How do you cover a largely greasy, helical surface while also satisfying the charged side chains and exposed backbone around it? That was the problem posed by this site on a DUF2507 domain-containing protein from Bacillales.

Target sequence: MLNTPSPTISSFGYEIIRDHVLSSVLGKHEDEVLYWAGKDLARKFPCKTQGELIAFFADACWGTLELIKESKDGRIFHLTNDPELLQIKQRSFRLEAGFIAEQIQLANGYLTECYDEKREKQQYIMFTVKWDVKERIIQTIPTE

The starting point was a three-helix, 63-residue minibinder: MIEFLITLLEAVAKHAPSEFIPKIVRAFKAIVDAEPNLSDEEKQSAIQEFLARMQRVLEEKNQ

Predicted structure:
């Protein structure tokens, strides 16, 4: 048995937050807020390699992240999970998109964005990561 | 695991309009209060930590 859920909070509580509370509270702001929140999470839980990124998705119970394609200015991932856990109709995946974008930007130093698309019939999320090799960023030191 | 949820909701609160923070606090408290696997002491500790983080978020938003 790998890491079991902590007895301090159940996955049910996390699911309520992700699938119901955030949409109710944030309304039309949900996607924008989640994208930036995902970038903040990435800085608190750094994944220096793609393998670490994939492992983090499994450890956080976000699902199985698979690299589909890699190019000089982009990557495509597919996210799958148990259908009950994926919640593809209700859940915004902008949180995961922001997390991926920031981790890759931190690793390559170029302005990076990540787009998500729900493939409801196929039951996966497609993440399209793009960076601009002509737009090097100056990495700011996070406030502690 | 509760630390991850606190960290997630803190990140959300930093990027949401500040008027949403009371609703975020209320939702967190309700979920923690309903958790059957936490003692009363653990619930109180989690809620106090979350409130402290939300106060810092509000202070940063108010400059």

All structures and changes in binding here were computed, not measured. A script chose the mutations and applied each set to the working design, meaning the best one so far. Mutated positions always belong to the binder, and the residues they touch to the target.

The first design combined M1→W, I2→F, L9→Y and E35→S. M1 had grazed target I9, I2 had no steady partner, L9 lay against I17, and E35 hydrogen-bonded to S10. Predicted binding was severely impaired. No reliable pose emerged, so the contacts could not explain why.

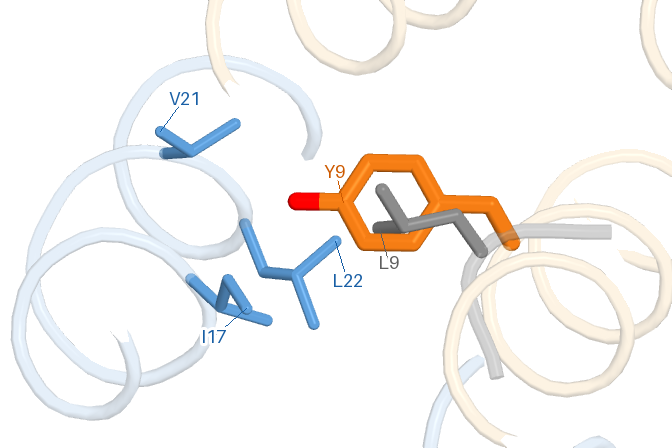
L9→Y near target I17, V21 and L22, with the old side chain gray, the new one orange and target residues blue. Throughout, dashed lines are the polar contacts of just the one model drawn; the discussion ignores those that don't recur across predictions.

L9→I and A16→G changed residues resting on target I17 and V33, respectively. This binder was modelled as looser than the working design. I9 still met target I17, but G16 only brushed V33, and binder F20 lost target L26 and H29. Glycine may have slackened the loop before helix 2.

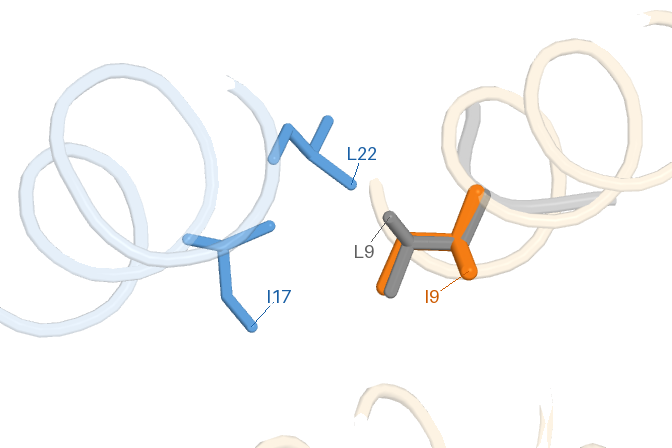
L9→I beside target I17 and L22.

L8→I and I31→V altered a leucine touching target L95 and an isoleucine touching G13, I16 and I17. The variant was expected to gain affinity and became the working design. I8 added target Y14 and L41, V31 gave up I16, and binder F4 reached target A60. Helix 1 perhaps seated better, though either mutation could have been responsible.

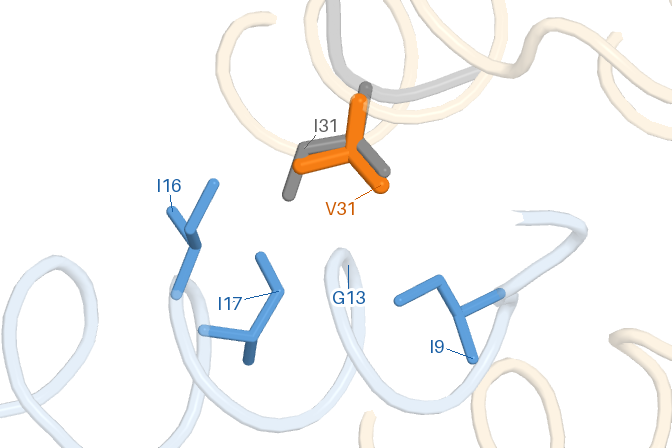
I31→V among target I9, G13, I16 and I17.

Next came F4→L, L5→A, E10→R and I24→Y. F4 had sat in a pocket of target L41, F45, F56, A60 and W62, while L5 touched Y14 and I17, E10 paired with K44, and I24 grazed V25. Binding-wise, the prediction was far poorer. There was no trustworthy pose, but shrinking two hydrophobic side chains and reversing a paired charge were plausible costs.

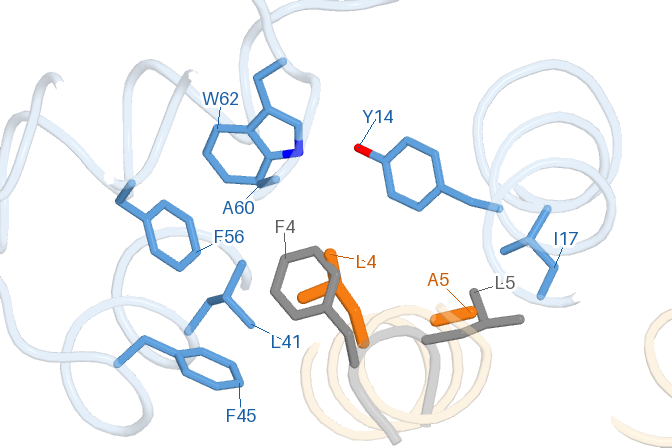
F4→L and L5→A with target Y14, I17, F45, F56 and W62.

F4→I, T7→E, H15→S and K23→Y arrived together. F4 had occupied its pocket, T7 touched target L41 and F45, H15 lay on W36 and hydrogen-bonded to D40, and K23 touched V25. The model suggested a looser binder. I4 hardly reached the pocket and S15 lacked the D40 bond, which may have outweighed a new salt bridge from E7 to target K44.

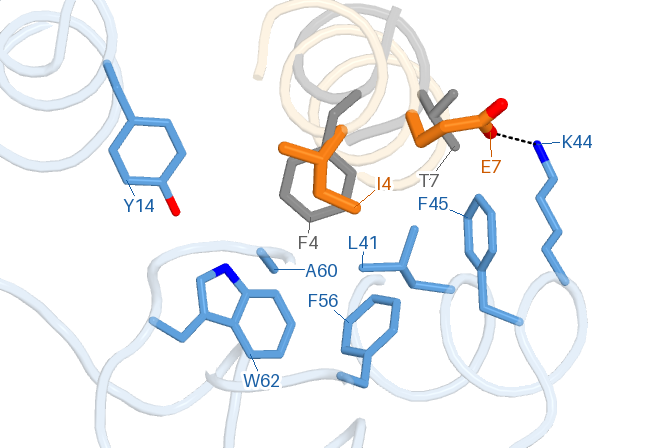
F4→I and T7→E with target L41, K44, F45 and F56.

A16→G, P17→E and E35→Y all fell in loops, where A16 touched target V33, P17 grazed H29, and E35 lay against I9 and S10. A large affinity loss was predicted. Y35 hydrogen-bonded to the target P7 backbone, but G16 scarcely met V33 and E17 had no steady partner. Weaker anchoring of the first loop may have contributed.

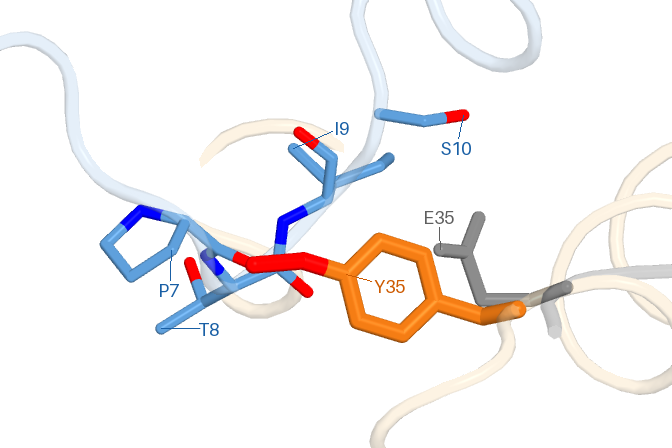
E35→Y beside target P7, T8, I9 and S10.

K23→M and E35→Q replaced a lysine on target V25 and the glutamate on I9 and S10. Computed binding was impaired. M23 kept V25 and Q35 hydrogen-bonded to S10, so the local contacts explained little, although binder H15 lost some packing against target D40.

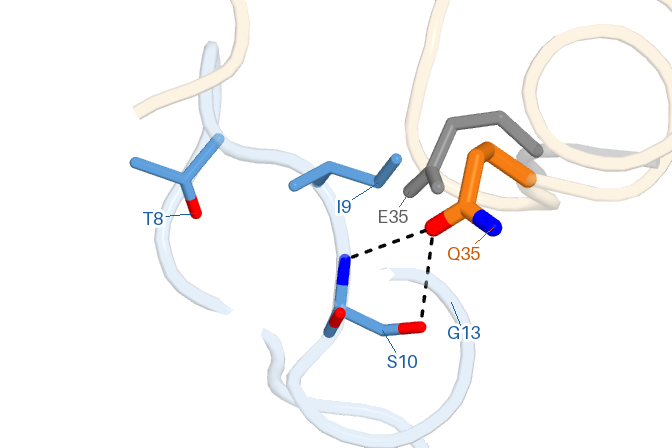
E35→Q near target I9 and S10.

F4→M, L5→F, E10→Q and V12→I changed helix 1 where it met the target pocket, Y14 and I17, K44, and L26 and V33, respectively. The binder was predicted to be much looser. F5 added target I9, but M4 retained only F45 and F56, Q10 lost the salt bridge, and I12 shifted to L22 and L34. Binder I8 also left target L95, suggesting a poorly seated helix.

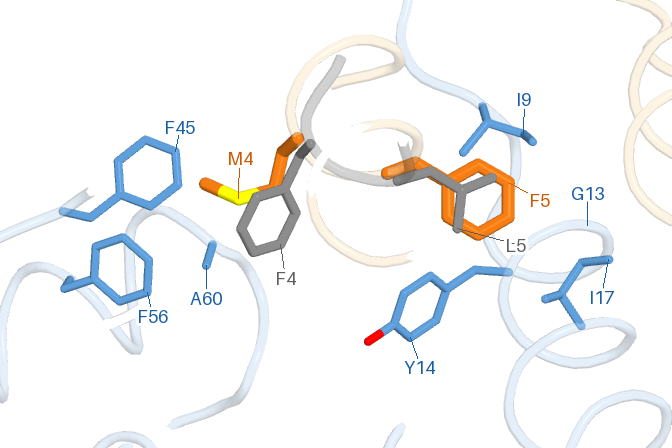
F4→M and L5→F with target I9, Y14, I17, F45 and F56.

E10→R and F20→W replaced the partner of target K44 and a ring lying on V25, L26 and H29. Affinity was expected to fall sharply. The binder could not be placed reliably, leaving charge repulsion and the bulkier ring as guesses.

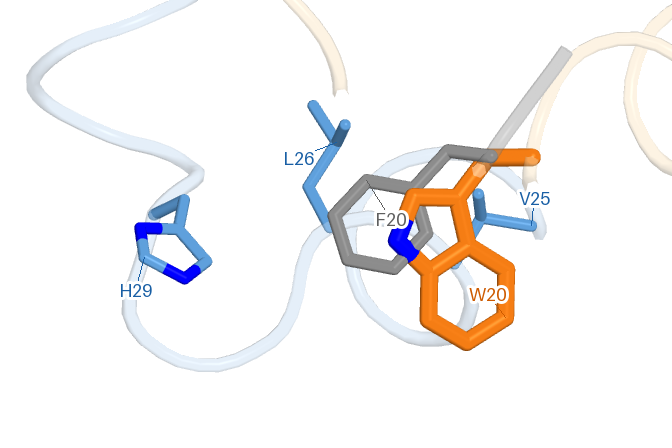
F20→W beside target V25, L26 and H29.

Another design carried L5→A, L9→F, F20→M and A27→G. Both leucines had touched target I17, L5 also met Y14, F20 covered V25, L26 and H29, and A27 met V21. Modelled binding was greatly impaired. F9 added V21 and L22, but A5 and G27 made little contact, and binder F4 lost much of its pocket. The larger F9 may have tilted helix 1.

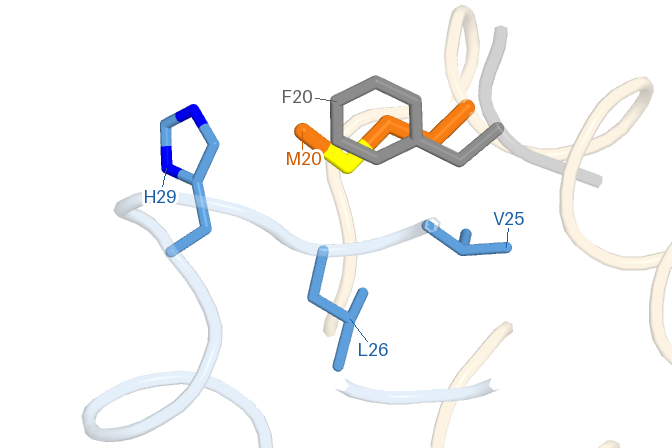
F20→M beside target V25, L26 and H29.

E10→R and V12→I changed the residue paired with target K44 and the valine on L26 and V33. The prediction was for a looser binder. R10 found no steady partner, I12 traded L26 for L22 and L34, and binder I8 again lost target L95. Even one extra carbon may have crowded the interface.

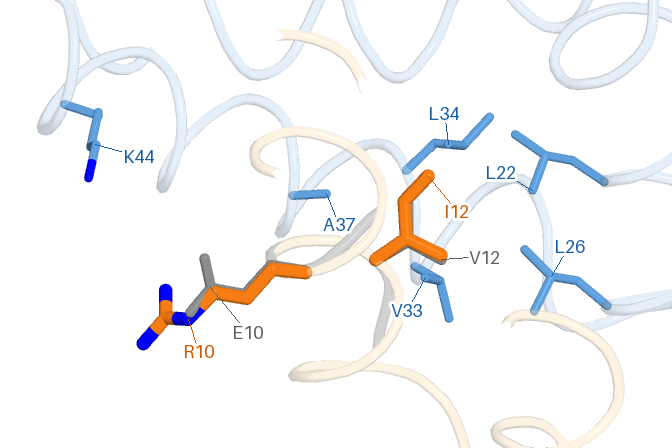
V12→I and E10→R with target L22, L26, V33, L34 and K44.

V12→F and E35→L replaced that same valine and the glutamate on target I9 and S10. The variant was expected to lose much of its affinity. No dependable pose resulted, though crowding at position 12 would again fit.

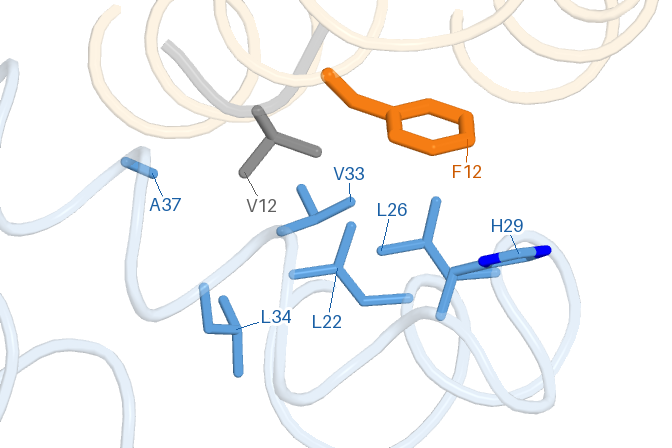
V12→F among target L22, L26, V33 and L34.

A11→R, A16→I and E35→K changed residues touching target A37, V33, and I9 and S10, respectively. Binding-wise, the variant was predicted to be badly impaired. Its pose was uncertain, but arginine may not have fitted where alanine had met the target helix.

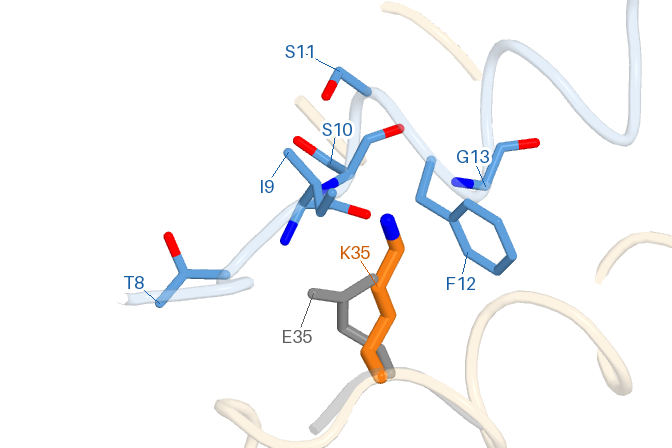
E35→K, laid onto the earlier design's pose, near target I9, S10 and S11.

F4→L, I8→L, H15→L and N37→D followed. F4 had filled the pocket, I8 touched target Y14, L41 and L95, H15 bonded to D40, and N37 grazed P7 and T8. This binder was modelled as far looser. L4 kept the pocket contacts, but L8 lost Y14, L15 lost the hydrogen bond, and D37 had no steady partner. Leucine may also have touched the pocket walls without filling the space as a ring did.

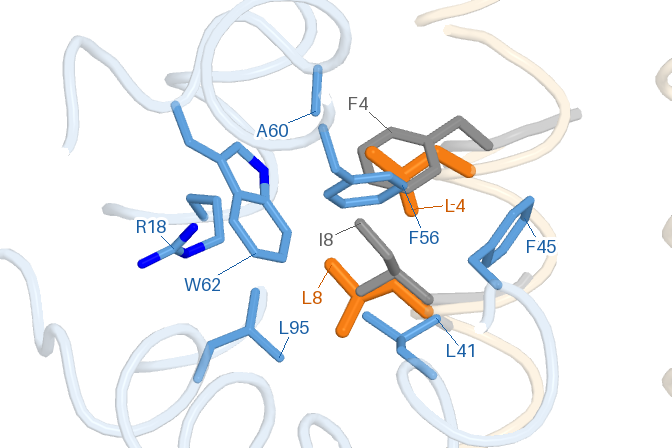
F4→L and I8→L with target L41, F45, F56, W62 and L95.

T7→S, A11→N, V12→I and E35→R altered contacts with target L41 and F45, A37, L26 and V33, and I9 and S10, respectively. Predicted affinity dropped steeply. Without a credible pose the cause stayed open, though enlarging positions 11 and 12 had accompanied losses before.

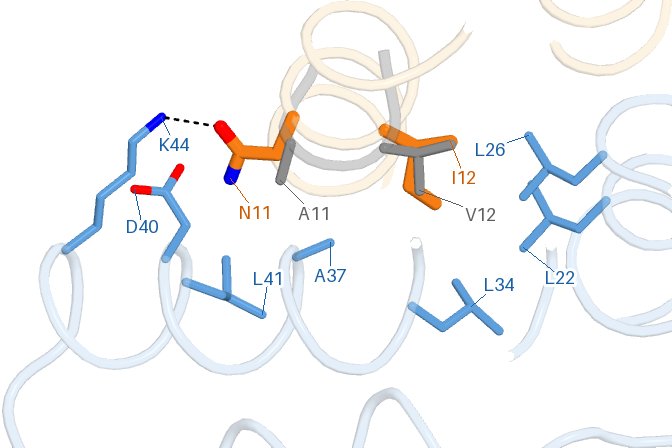
V12→I and A11→N with target L22, L26, A37 and D40.

I2→L, F20→M, I24→L and Q48→R came next. I2 and Q48 had no steady partners, F20 covered target V25, L26 and H29, and I24 grazed V25. Computed binding improved, and this became the working design. L2 lay along target P7, T8 and I9, with a backbone hydrogen bond to P7. M20 preserved the ring's contacts, L24 touched only lightly, and R48 stayed free. The new grip on the target loop was a plausible cause, but no design isolated it.

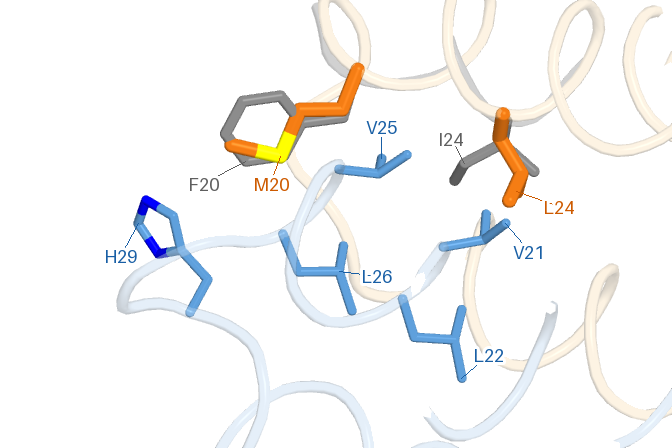
F20→M and I24→L with target V21, L22, V25, L26 and H29.

F4→R and E10→D changed the pocket residue and the partner of target K44. The model indicated a much looser binder. D10 kept the salt bridge, whereas R4 abandoned the pocket to pair with target D59. That polar contact probably could not repay the lost hydrophobic burial.

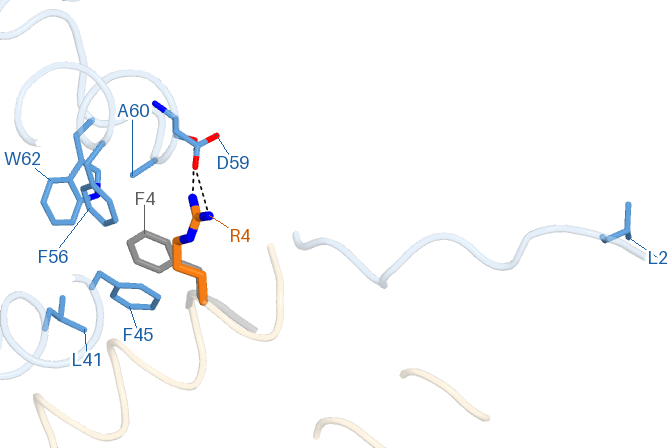
F4→R with target F45, F56, D59 and W62.

T7→D and E35→D replaced a threonine on target F45 and the glutamate hydrogen-bonded to S10. The variant was expected to keep about the same affinity and was not carried forward. D35 preserved the loop contacts, while D7 paired with target K44 as binder E10 let go, so one salt bridge seemingly just replaced another.

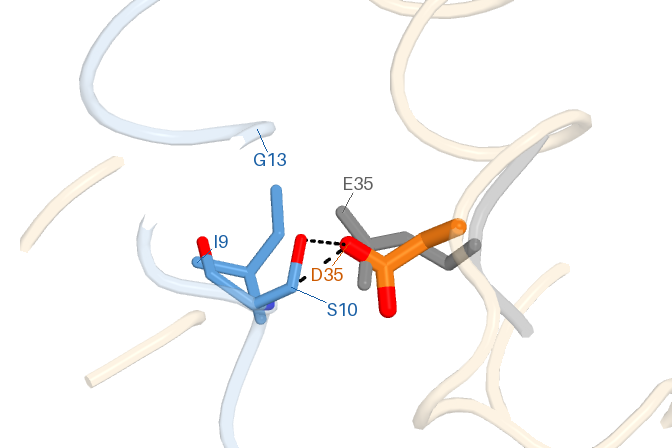
E35→D beside target I9, S10 and G13.

T7→D then appeared with M20→K and A27→G. T7 had touched target F45, M20 covered V25, L26 and H29, and A27 met V21. Predicted binding improved, and all three mutations were kept. D7 again took over target K44, K20 retained only V25, and G27 grazed I17 and V21. Binder K23 gained packing against target S24, but the contacts did not clearly explain the gain, especially as T7→D had also featured in a neutral design.

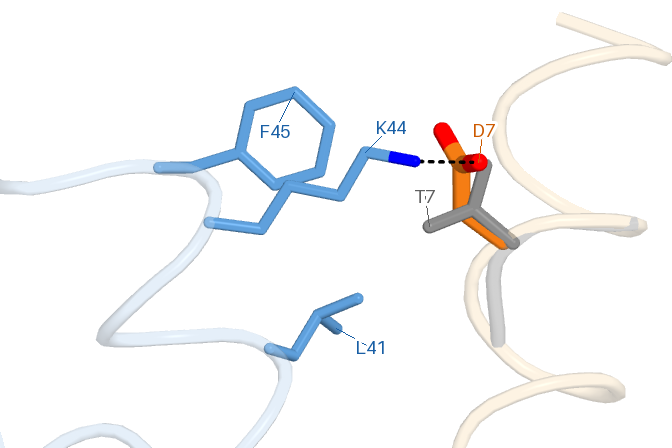
T7→D beside target L41, K44 and F45.

That was the best design overall, predicted to bind far better than the start. It carried I2→L, T7→D, L8→I, F20→K, I24→L, A27→G, I31→V and Q48→R.

Final sequence: MLEFLIDILEAVAKHAPSEKIPKLVRGFKAVVDAEPNLSDEEKQSAIREFLARMQRVLEEKNQ

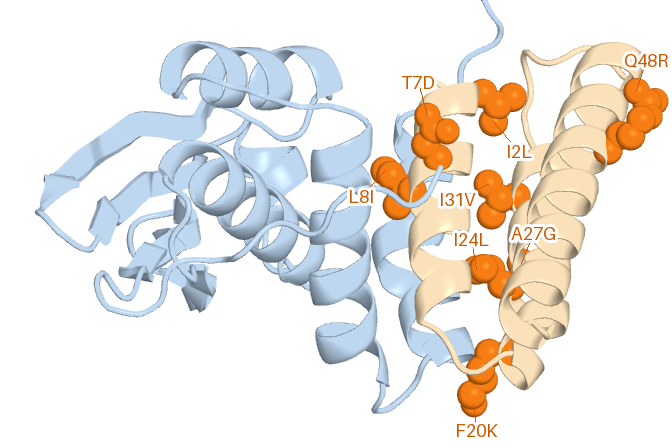
The final complex, with the target pale blue, the binder pale orange and side chains that differ from the start as orange spheres.

For this target, the predictions favored a closely fitted hydrophobic face on helix 1. That meant binder F4 in the aromatic-rich pocket, I8 against target L41 and L95, leucines at 5 and 9 over target I17, and leucine at 2 along the target's N-terminal loop. Binder A11, V12 and A16 were best left as they were, and on helix 2, V31 covered target G13, I16 and I17. Position 20 did not need a ring.

Around that core, they favored an acid at binder position 7 or 10 for target K44, histidine at 15 for target D40, lysine at 23 by target S24, and an acid at 35 for target S10. They disfavored replacing binder F4 or H15, enlarging positions 11 or 12, putting an aromatic at 9, arginine at 10 or glycine at 16, and removing the acid at 35. Every design changed several residues at once, so each of these preferences remained an inference.